Client: A tyrosine stands on one helix of my target, a DUF6626 family protein from Alteromonadales. How should a nanobody fit around it?

Target: MQLQDVYAQLKSMNLCKSKYQFSSEFLGMSKGYYSSVVLTRNDKPSICVLSILEYTLKVLASANNGSKNMIAFGSQNKLLWLAEQVRFLIDENCRSRKRKVYSF

Starting nanobody: EVQLVESGGGLVQPGGSLRLSCTTSTSIFSFALMGWYRQAPGKQRELVASIMRGSYANYADSMKGRFTISRDNARNTVFLEMNNLTTEDTAVYYCNAIGESSRGEPEHYWGQGTQVTVSS

The predicted pose of the binder on its target:
């Protein structure tokens, strides 16, 4: 799963309304970060940015607990699944960096 | 120590309005999400509304259009404006804030609650 897939899922759940909101509220970056740095420049987000996203998804999932009638938050299980996908991206990024260090 | 203090509850007639306030003892920017929950006697606690750090708000379906959540960052305060109240809105209303534990996991903080009673 790519970062663009996470954004698309959040939009479909009505939890994120724009790329502007995604950058600032979910990634903890400037409002233009997602569209300019990620989409246009094709730069990979740092582990710190991905960790903020993972945390924010877990926050929304924990707020959604026992609140099955909230349209804006979607299901808790889907939010937790998205956080796991972000954790997988973090772990792959770390694993790739480890291979670089040890191959020298 | 994080403390949340609710105020603004009370007795109101059906169709009336109330404004609840929740003041935090720490910077409101410490919390990724703040919100209001309510619990009526014999019911489970339910989420009413929440607001993200950048002021994006979400509402439970039954409250949409009647309730408004907002935040005043300078005063470390979150508000819940409640309009067109009915007897079914009678509950204890709790402020909630979600911070980060030392392990990076969501950690919930709760106020003591403020009673809202809608009765003629």
């Amino acid at each position: 799963m790519q970062l663009q897939d996470v954004y698309a899922q959040l939009k479909s759940m009505n939890l994120c309304k724009s790329k502007y909101q995604f950058s600032s509220e979910f990634l903890g970056m400037s409002k233009g970060y997602y569209s300019s740095v990620v989409l246009t420049r094709n730069d990979k987000p740092s582990i710190c940015v991905l960790s903020i996203l993972e945390y924010t998804l877990k926050v929304l999932a924990s707020a959604n607990n026992g609140s099955k009638n909230m349209i804006a938050f979607g299901s808790q299980n889907k939010l937790l699944w998205l956080a796991e996908q972000v954790r997988f991206l973090i772990d792959e990024n770390c694993r790739s960096r480890k291979r670089k260090v040890y191959s020298f | 120590e994080v403390q949340l203090v609710e105020s603004g509850g009370g007795l109101v007639q059906p169709g009336g309005s109330l404004r609840l306030s929740c003041t935090t003892s720490t910077s409101i920017f410490s919390f990724a999400l703040m919100g209001w929950y309510r619990q009526a006697p014999g019911k489970q606690r339910e989420l009413v509304a929440s607001i993200m750090r950048g002021s994006y708000a979400n509402y439970a379906d039954s409250m949409k259009g009647r309730f408004t959540i907002s935040r005043d960052n300078a005063r470390n305060t979150v508000f819940l404006e409640m309009n067109n109240l009915t007897t079914e809105d009678t509950a204890v209303y709790y402020c909630n804030a979600i911070g980060e534990s030392s392990r990076g996991e969501p950690e919930h903080y709760w106020g003591q609650g403020t009673q809202v009673t809608v009765s003629s």

Consultant: That tyrosine is Y55, on a helix with T56, K58, V59, L60 and A63. The target also offers E25 and F26 on another helix and F73 on a loop. Numbering is sequential along each chain, not by an antibody scheme. All structures and outcomes here are computed predictions, judged at the interface, not measurements. Each variant faces the reference, the best design so far.

Client: Take binder swaps L33F+E100V. In CDR1, L33 rests on target V59 and L60; in CDR3, E100 meets Y55.

Consultant: The variant ranks worse. V100 keeps Y55, but F33 trades L60 for A63, and binder S50 leaves F73. The ring may be too bulky here.

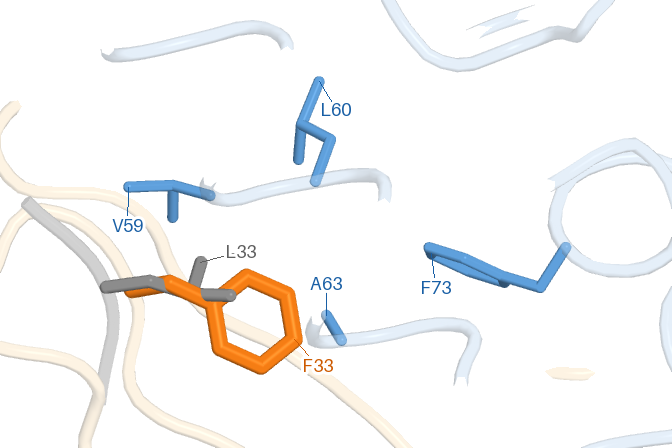
L33F beside target V59, L60 and A63, with the old side chain gray, the new orange and the target blue. The close-ups each come from a single predicted structure, whose polar contacts are dashed; a bond that most other predictions lack is treated as absent in the text.

Client: And I98Y+G99V+E105M in CDR3? I98 touches target V59 and A63, G99's backbone hydrogen-bonds to Y55, and E105 salt-bridges K58.

Consultant: Far worse, with no reliable placement. Crowding and the lost charge are both plausible causes.

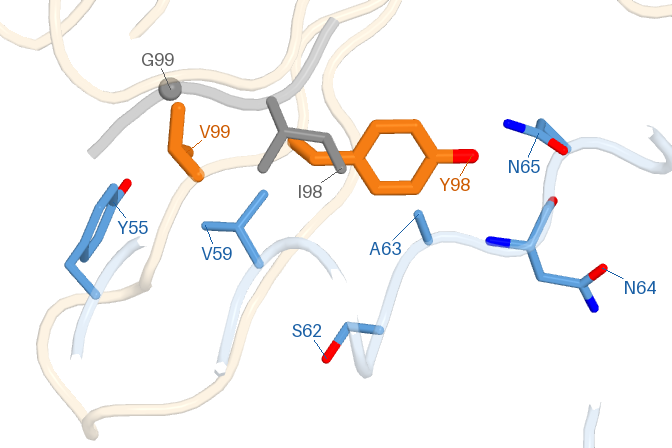
I98Y and G99V near target Y55, V59 and A63.

Client: What about S55G+G104V+P106Y? Binder S55 and G104 graze target E25 and Y55 respectively, while P106 nestles against Y55, K58 and V59.

Consultant: It ranks far worse, and the docking is uncertain. Tyrosine may not fit where compact proline sits.

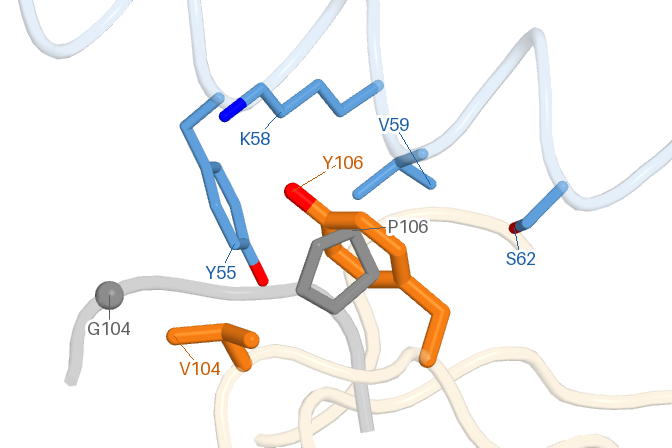
P106Y and G104V near target Y55, K58 and V59.

Client: N58T+P106E changes that proline too, plus CDR2's N58, which touches target A72 and F73.

Consultant: Again far worse, without a dependable pose. A flexible, charged glutamate probably suits the greasy patch beneath proline poorly.

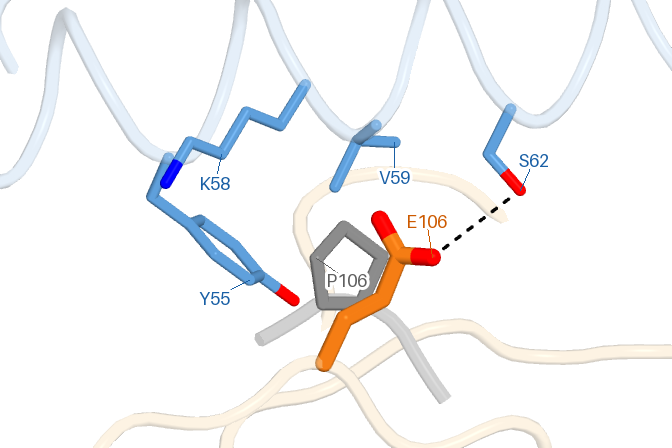
P106E near target Y55, K58 and V59.

Client: Y56I+N58L+G99Y? Binder Y56 lies on target Q21 and E25, N58 on A72 and F73, and G99 bonds to Y55.

Consultant: It ranks about level, so the reference stays. I56 adds F26 and a backbone bond to E25, and L58 reaches L15. Losing the Y55 bond and the K58 salt bridge may cancel those gains.

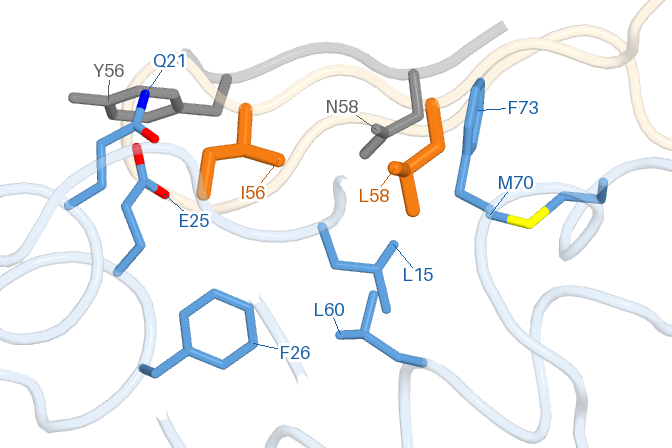
Y56I and N58L with target L15, E25, F26 and F73.

Client: Consider R53G+Y56F+E105Q. R53 brushes target E25, Y56 covers Q21 and E25, and E105 pairs with K58.

Consultant: This ranks worse. F56 keeps both partners, and the backbone bond to E25 moves from binder G54 to G53. Neutral Q105 lets go of K58, a possible cost.

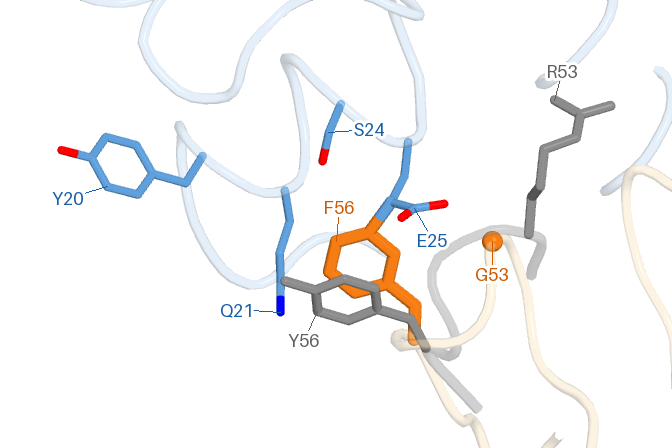
Y56F and R53G beside target Q21 and E25.

Client: How does A32R+L33I+G104A fare? A32 touches target Y55 and V59, L33 meets V59 and L60, and G104 skims Y55.

Consultant: Worse than the reference. R32 adds a hydrogen bond to target T56, but I33 misses L60, binder E100 leaves Y55, and the salt bridge breaks. Those losses seem to outweigh the bond.

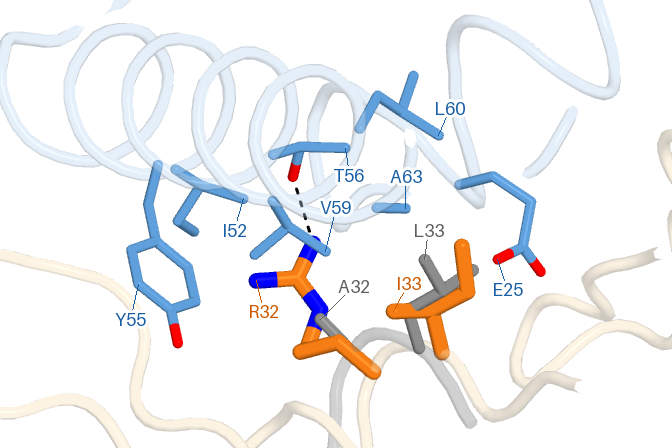
A32R and L33I with target T56, V59 and L60.

Client: Y56D+G99I replaces the ring on target Q21 and E25 and the glycine bonded to Y55.

Consultant: That ranks far worse and cannot be placed reliably. Aspartate may repel E25, though the isoleucine could also contribute.

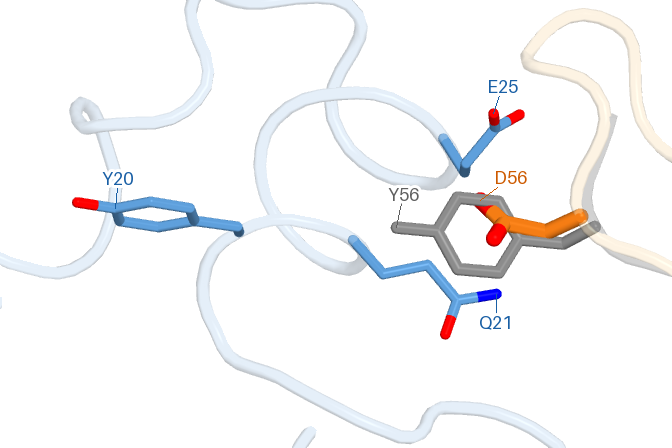
Y56D near target Y20, Q21 and E25.

Client: M52F+R53K, in CDR2? M52 leans on target E25 and F26, and R53 grazes E25.

Consultant: It ranks better and becomes the reference. F52 keeps both partners and adds L60, while K53 remains peripheral. Binder S101 replaces E100 against Y55, and P106 gains S62. The flat ring probably fills the space between the helices better, though neither swap is isolated.

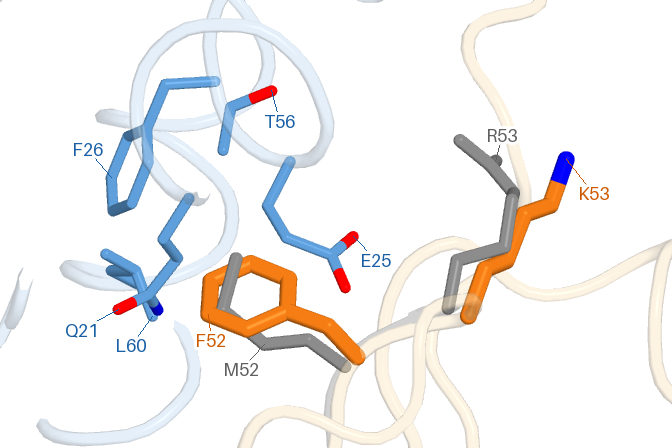
M52F and R53K with target E25, F26 and L60.

Client: From there, S55Y+S101G? Binder S55 hardly reaches target E25, and S101 sits against Y55.

Consultant: The pair ranks far worse. The new tyrosine gains nothing, G101 loses its contact, and binder S50 and P106 leave F73 and S62 respectively. Glycine may loosen CDR3.

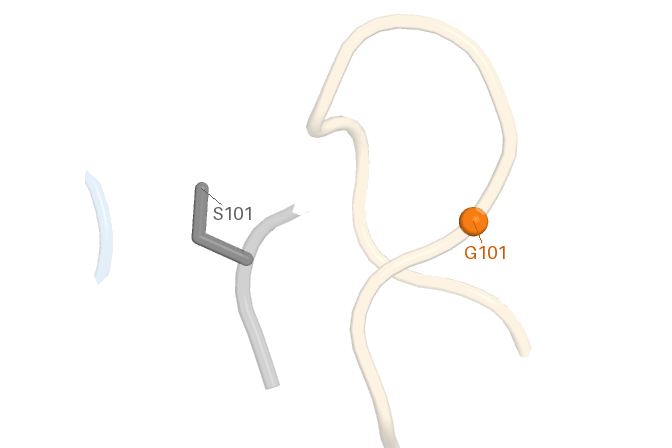
S101G, with the old binder laid onto the new pose and no target residue near enough to draw.

Client: What of F52Y+G99F+E100V? F52 spans target E25, F26 and L60, G99 bonds to Y55, and E100 brushes it.

Consultant: It ranks worse. The binder shifts: Y52 lies on target T56, V59 and L60, and V100 on Y55, K58 and V59. Binder positions 99 and 37 lose their hydrogen bonds to Y55 and A63, perhaps displaced by the added bulk.

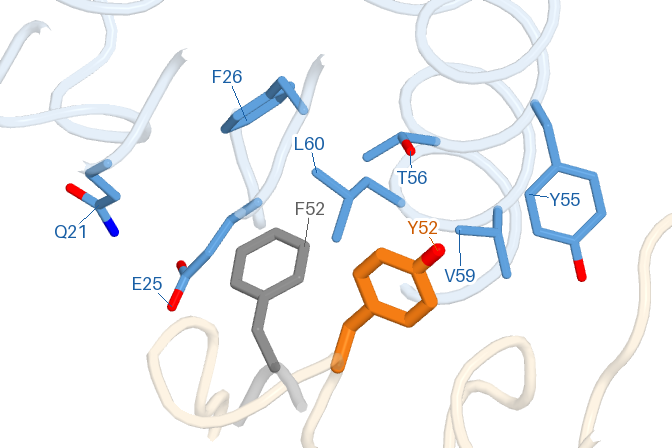
F52Y among target F26, T56, V59 and L60.

Client: S50I+F52I? S50 touches target F73, and F52 has E25, F26 and L60.

Consultant: This one ranks worse. I50 keeps F73, but the binder's I52 drops E25, suggesting that isoleucine lacks the ring's reach.

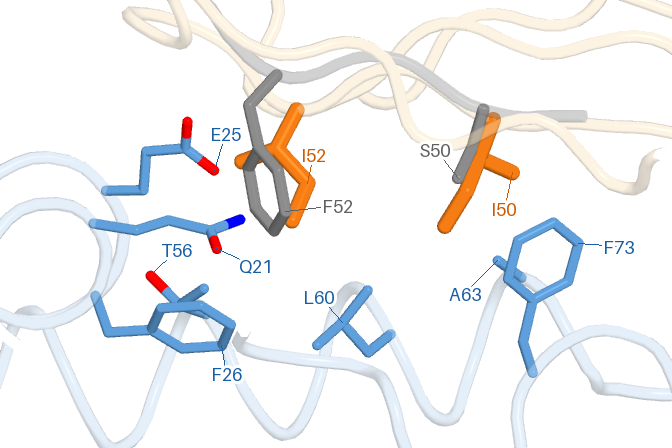
F52I and S50I with target E25, F26, L60 and F73.

Client: Then S55L+I98L, where binder S55 skims target E25 and I98 rests on V59 and A63?

Consultant: Far worse, with no trustworthy pose. The contacts don't explain so large a drop.

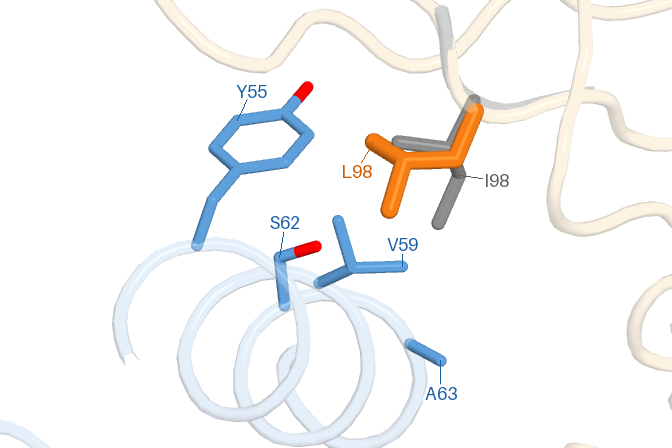
I98L laid onto the earlier design's pose, near target V59 and A63.

Client: S55P+S101F changes the same serine beside target E25, plus the one against Y55.

Consultant: It too ranks far worse, its placement unresolved. Proline might distort the CDR2 turn, or phenylalanine might crowd Y55.

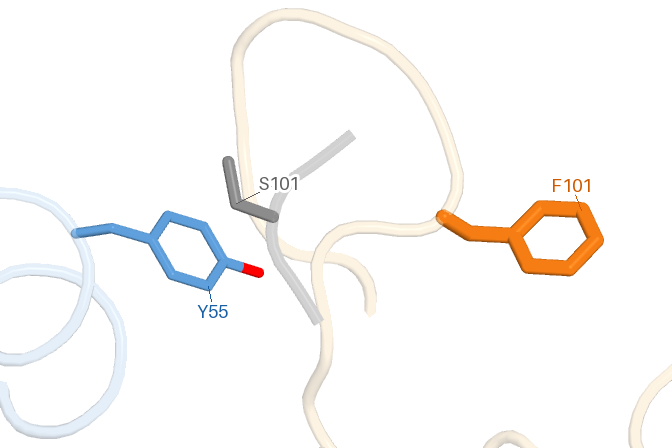
S101F laid onto the earlier design's pose, near target Y55.

Client: And L33G+F52L? L33 now touches target V59, while F52 spans E25, F26 and L60.

Consultant: The variant ranks far worse. G33 makes no lasting contact, L52 retains only L60, and binder I98 leaves A63. Shrinking both side chains probably leaves the hydrophobic centre underfilled.

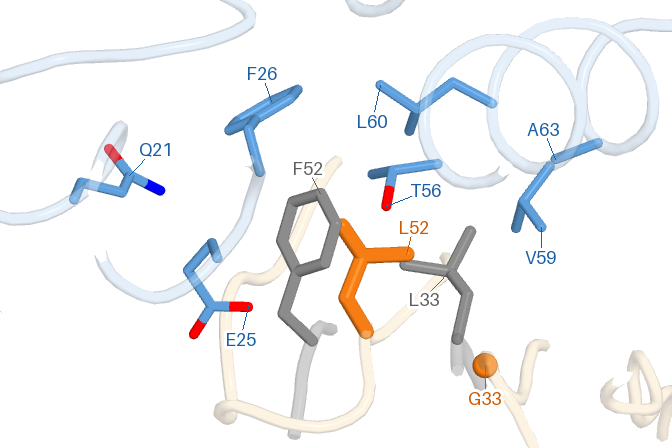
F52L and L33G with target F26, V59 and L60.

Client: How about A32K+Y59M? A32 touches target V59, and binder Y59 grazes A72 and F73.

Consultant: This ranks better, so both swaps carry forward. K32 lies along target Y55, T56 and V59, hydrogen-bonding to T56 and E25's backbone. Binder E100 takes over Y55 from S101, and M59 has no steady partner. Lysine plausibly helps by tying the helices together; the earlier arginine, alongside different swaps, bonds only to T56.

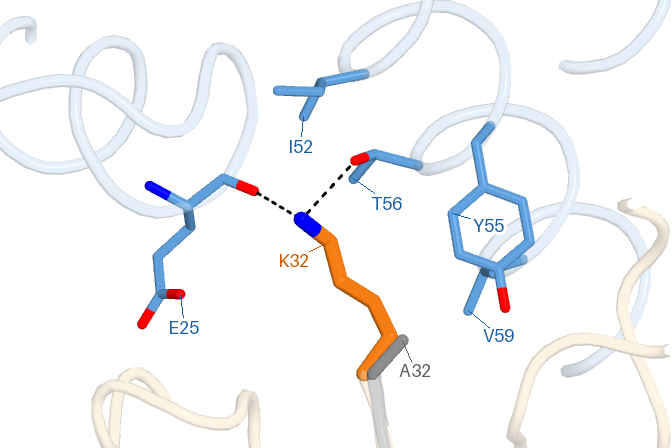
A32K among target E25, Y55, T56 and V59.

Client: L33P+E100D? L33 rests on target V59, and E100 now lies against Y55, with a backbone bond to it.

Consultant: It ranks far worse and lacks a credible pose. Proline removes a backbone hydrogen donor and may distort the strand beside binder K32.

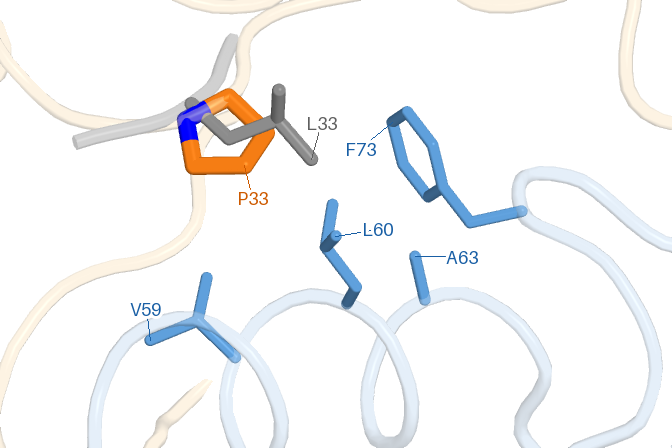
L33P near target V59, L60 and A63.

Client: Consider G54D+Y56K+E105R. G54's backbone bonds to target E25, Y56 covers Q21 and E25, and E105 pairs with K58.

Consultant: Far worse than the reference. D54 keeps the bond but brings negative charge beside E25, K56 holds only Q21, and R105 forfeits the salt bridge. Mismatched charges are the likely trouble.

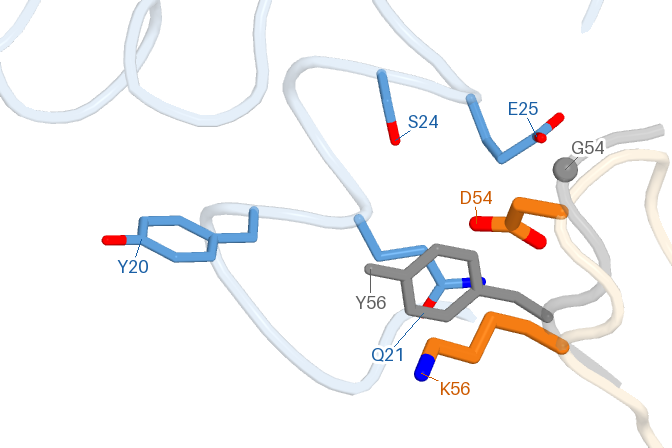
Y56K and G54D beside target Q21 and E25.

Client: And G54L+G99T+S102G? The glycines' backbones bond to target E25 and Y55 respectively, and S102 has no regular partner.

Consultant: It ranks better and becomes the reference. Both backbone bonds survive, L54 settles on S24 and E25, and T99 adds another hydrogen bond to Y55, which G102 only brushes. These gains apparently outweigh binder E100 leaving Y55 and I98 leaving A63. Threonine's small size and hydroxyl may together distinguish it from the other swaps at 99.

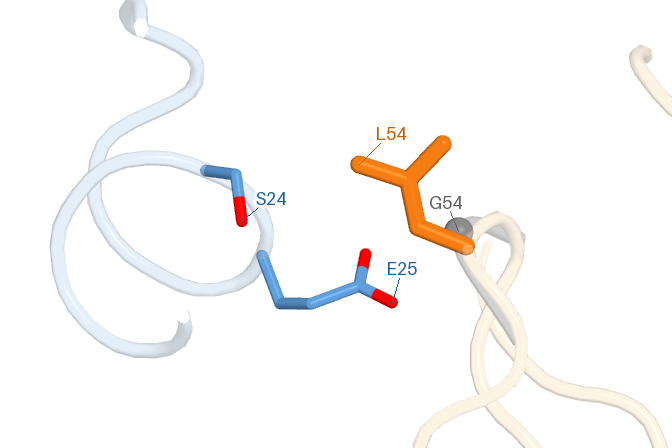
G54L beside target S24 and E25.

Client: Which design is best overall?

Consultant: That one, which ranks far better than the start and has a confidently predicted interface. It carries A32K+M52F+R53K+G54L+Y59M+G99T+S102G.

Final nanobody: EVQLVESGGGLVQPGGSLRLSCTTSTSIFSFKLMGWYRQAPGKQRELVASIFKLSYANMADSMKGRFTISRDNARNTVFLEMNNLTTEDTAVYYCNAITESGRGEPEHYWGQGTQVTVSS

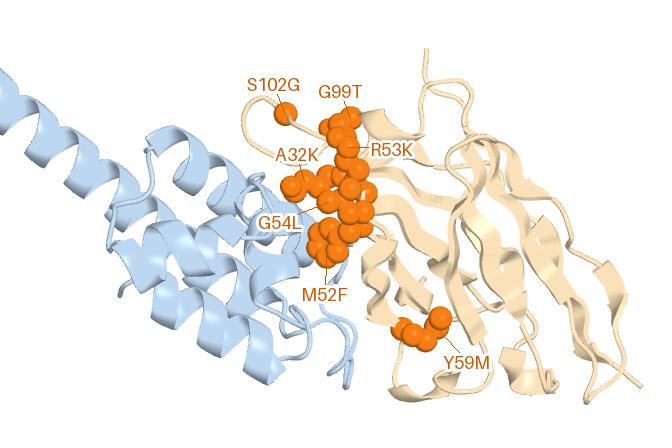
The whole final complex, target pale blue and binder pale orange, with side chains that differ from the start as orange spheres.

Client: So what does this target want?

Consultant: The predictions favor a snug hydrophobic centre: binder L33, I98 and P106 on target V59, with phenylalanine at 52 spanning F26 and L60. Around it, they favor lysine at 32 bonding to both helices, threonine at 99 for target Y55, glutamate at 105 opposite K58, and uncharged L54 and Y56 over E25. Binder Y37 and H108 supply hydrogen bonds to A63 and S62.

They disfavor replacing binder L33, I98 or P106, shrinking F52, and putting like charges beside target E25 or K58. Every variant altering binder S55 also ranks far worse, despite its slight contact. Since swaps always come in groups, each single-position preference remains an inference.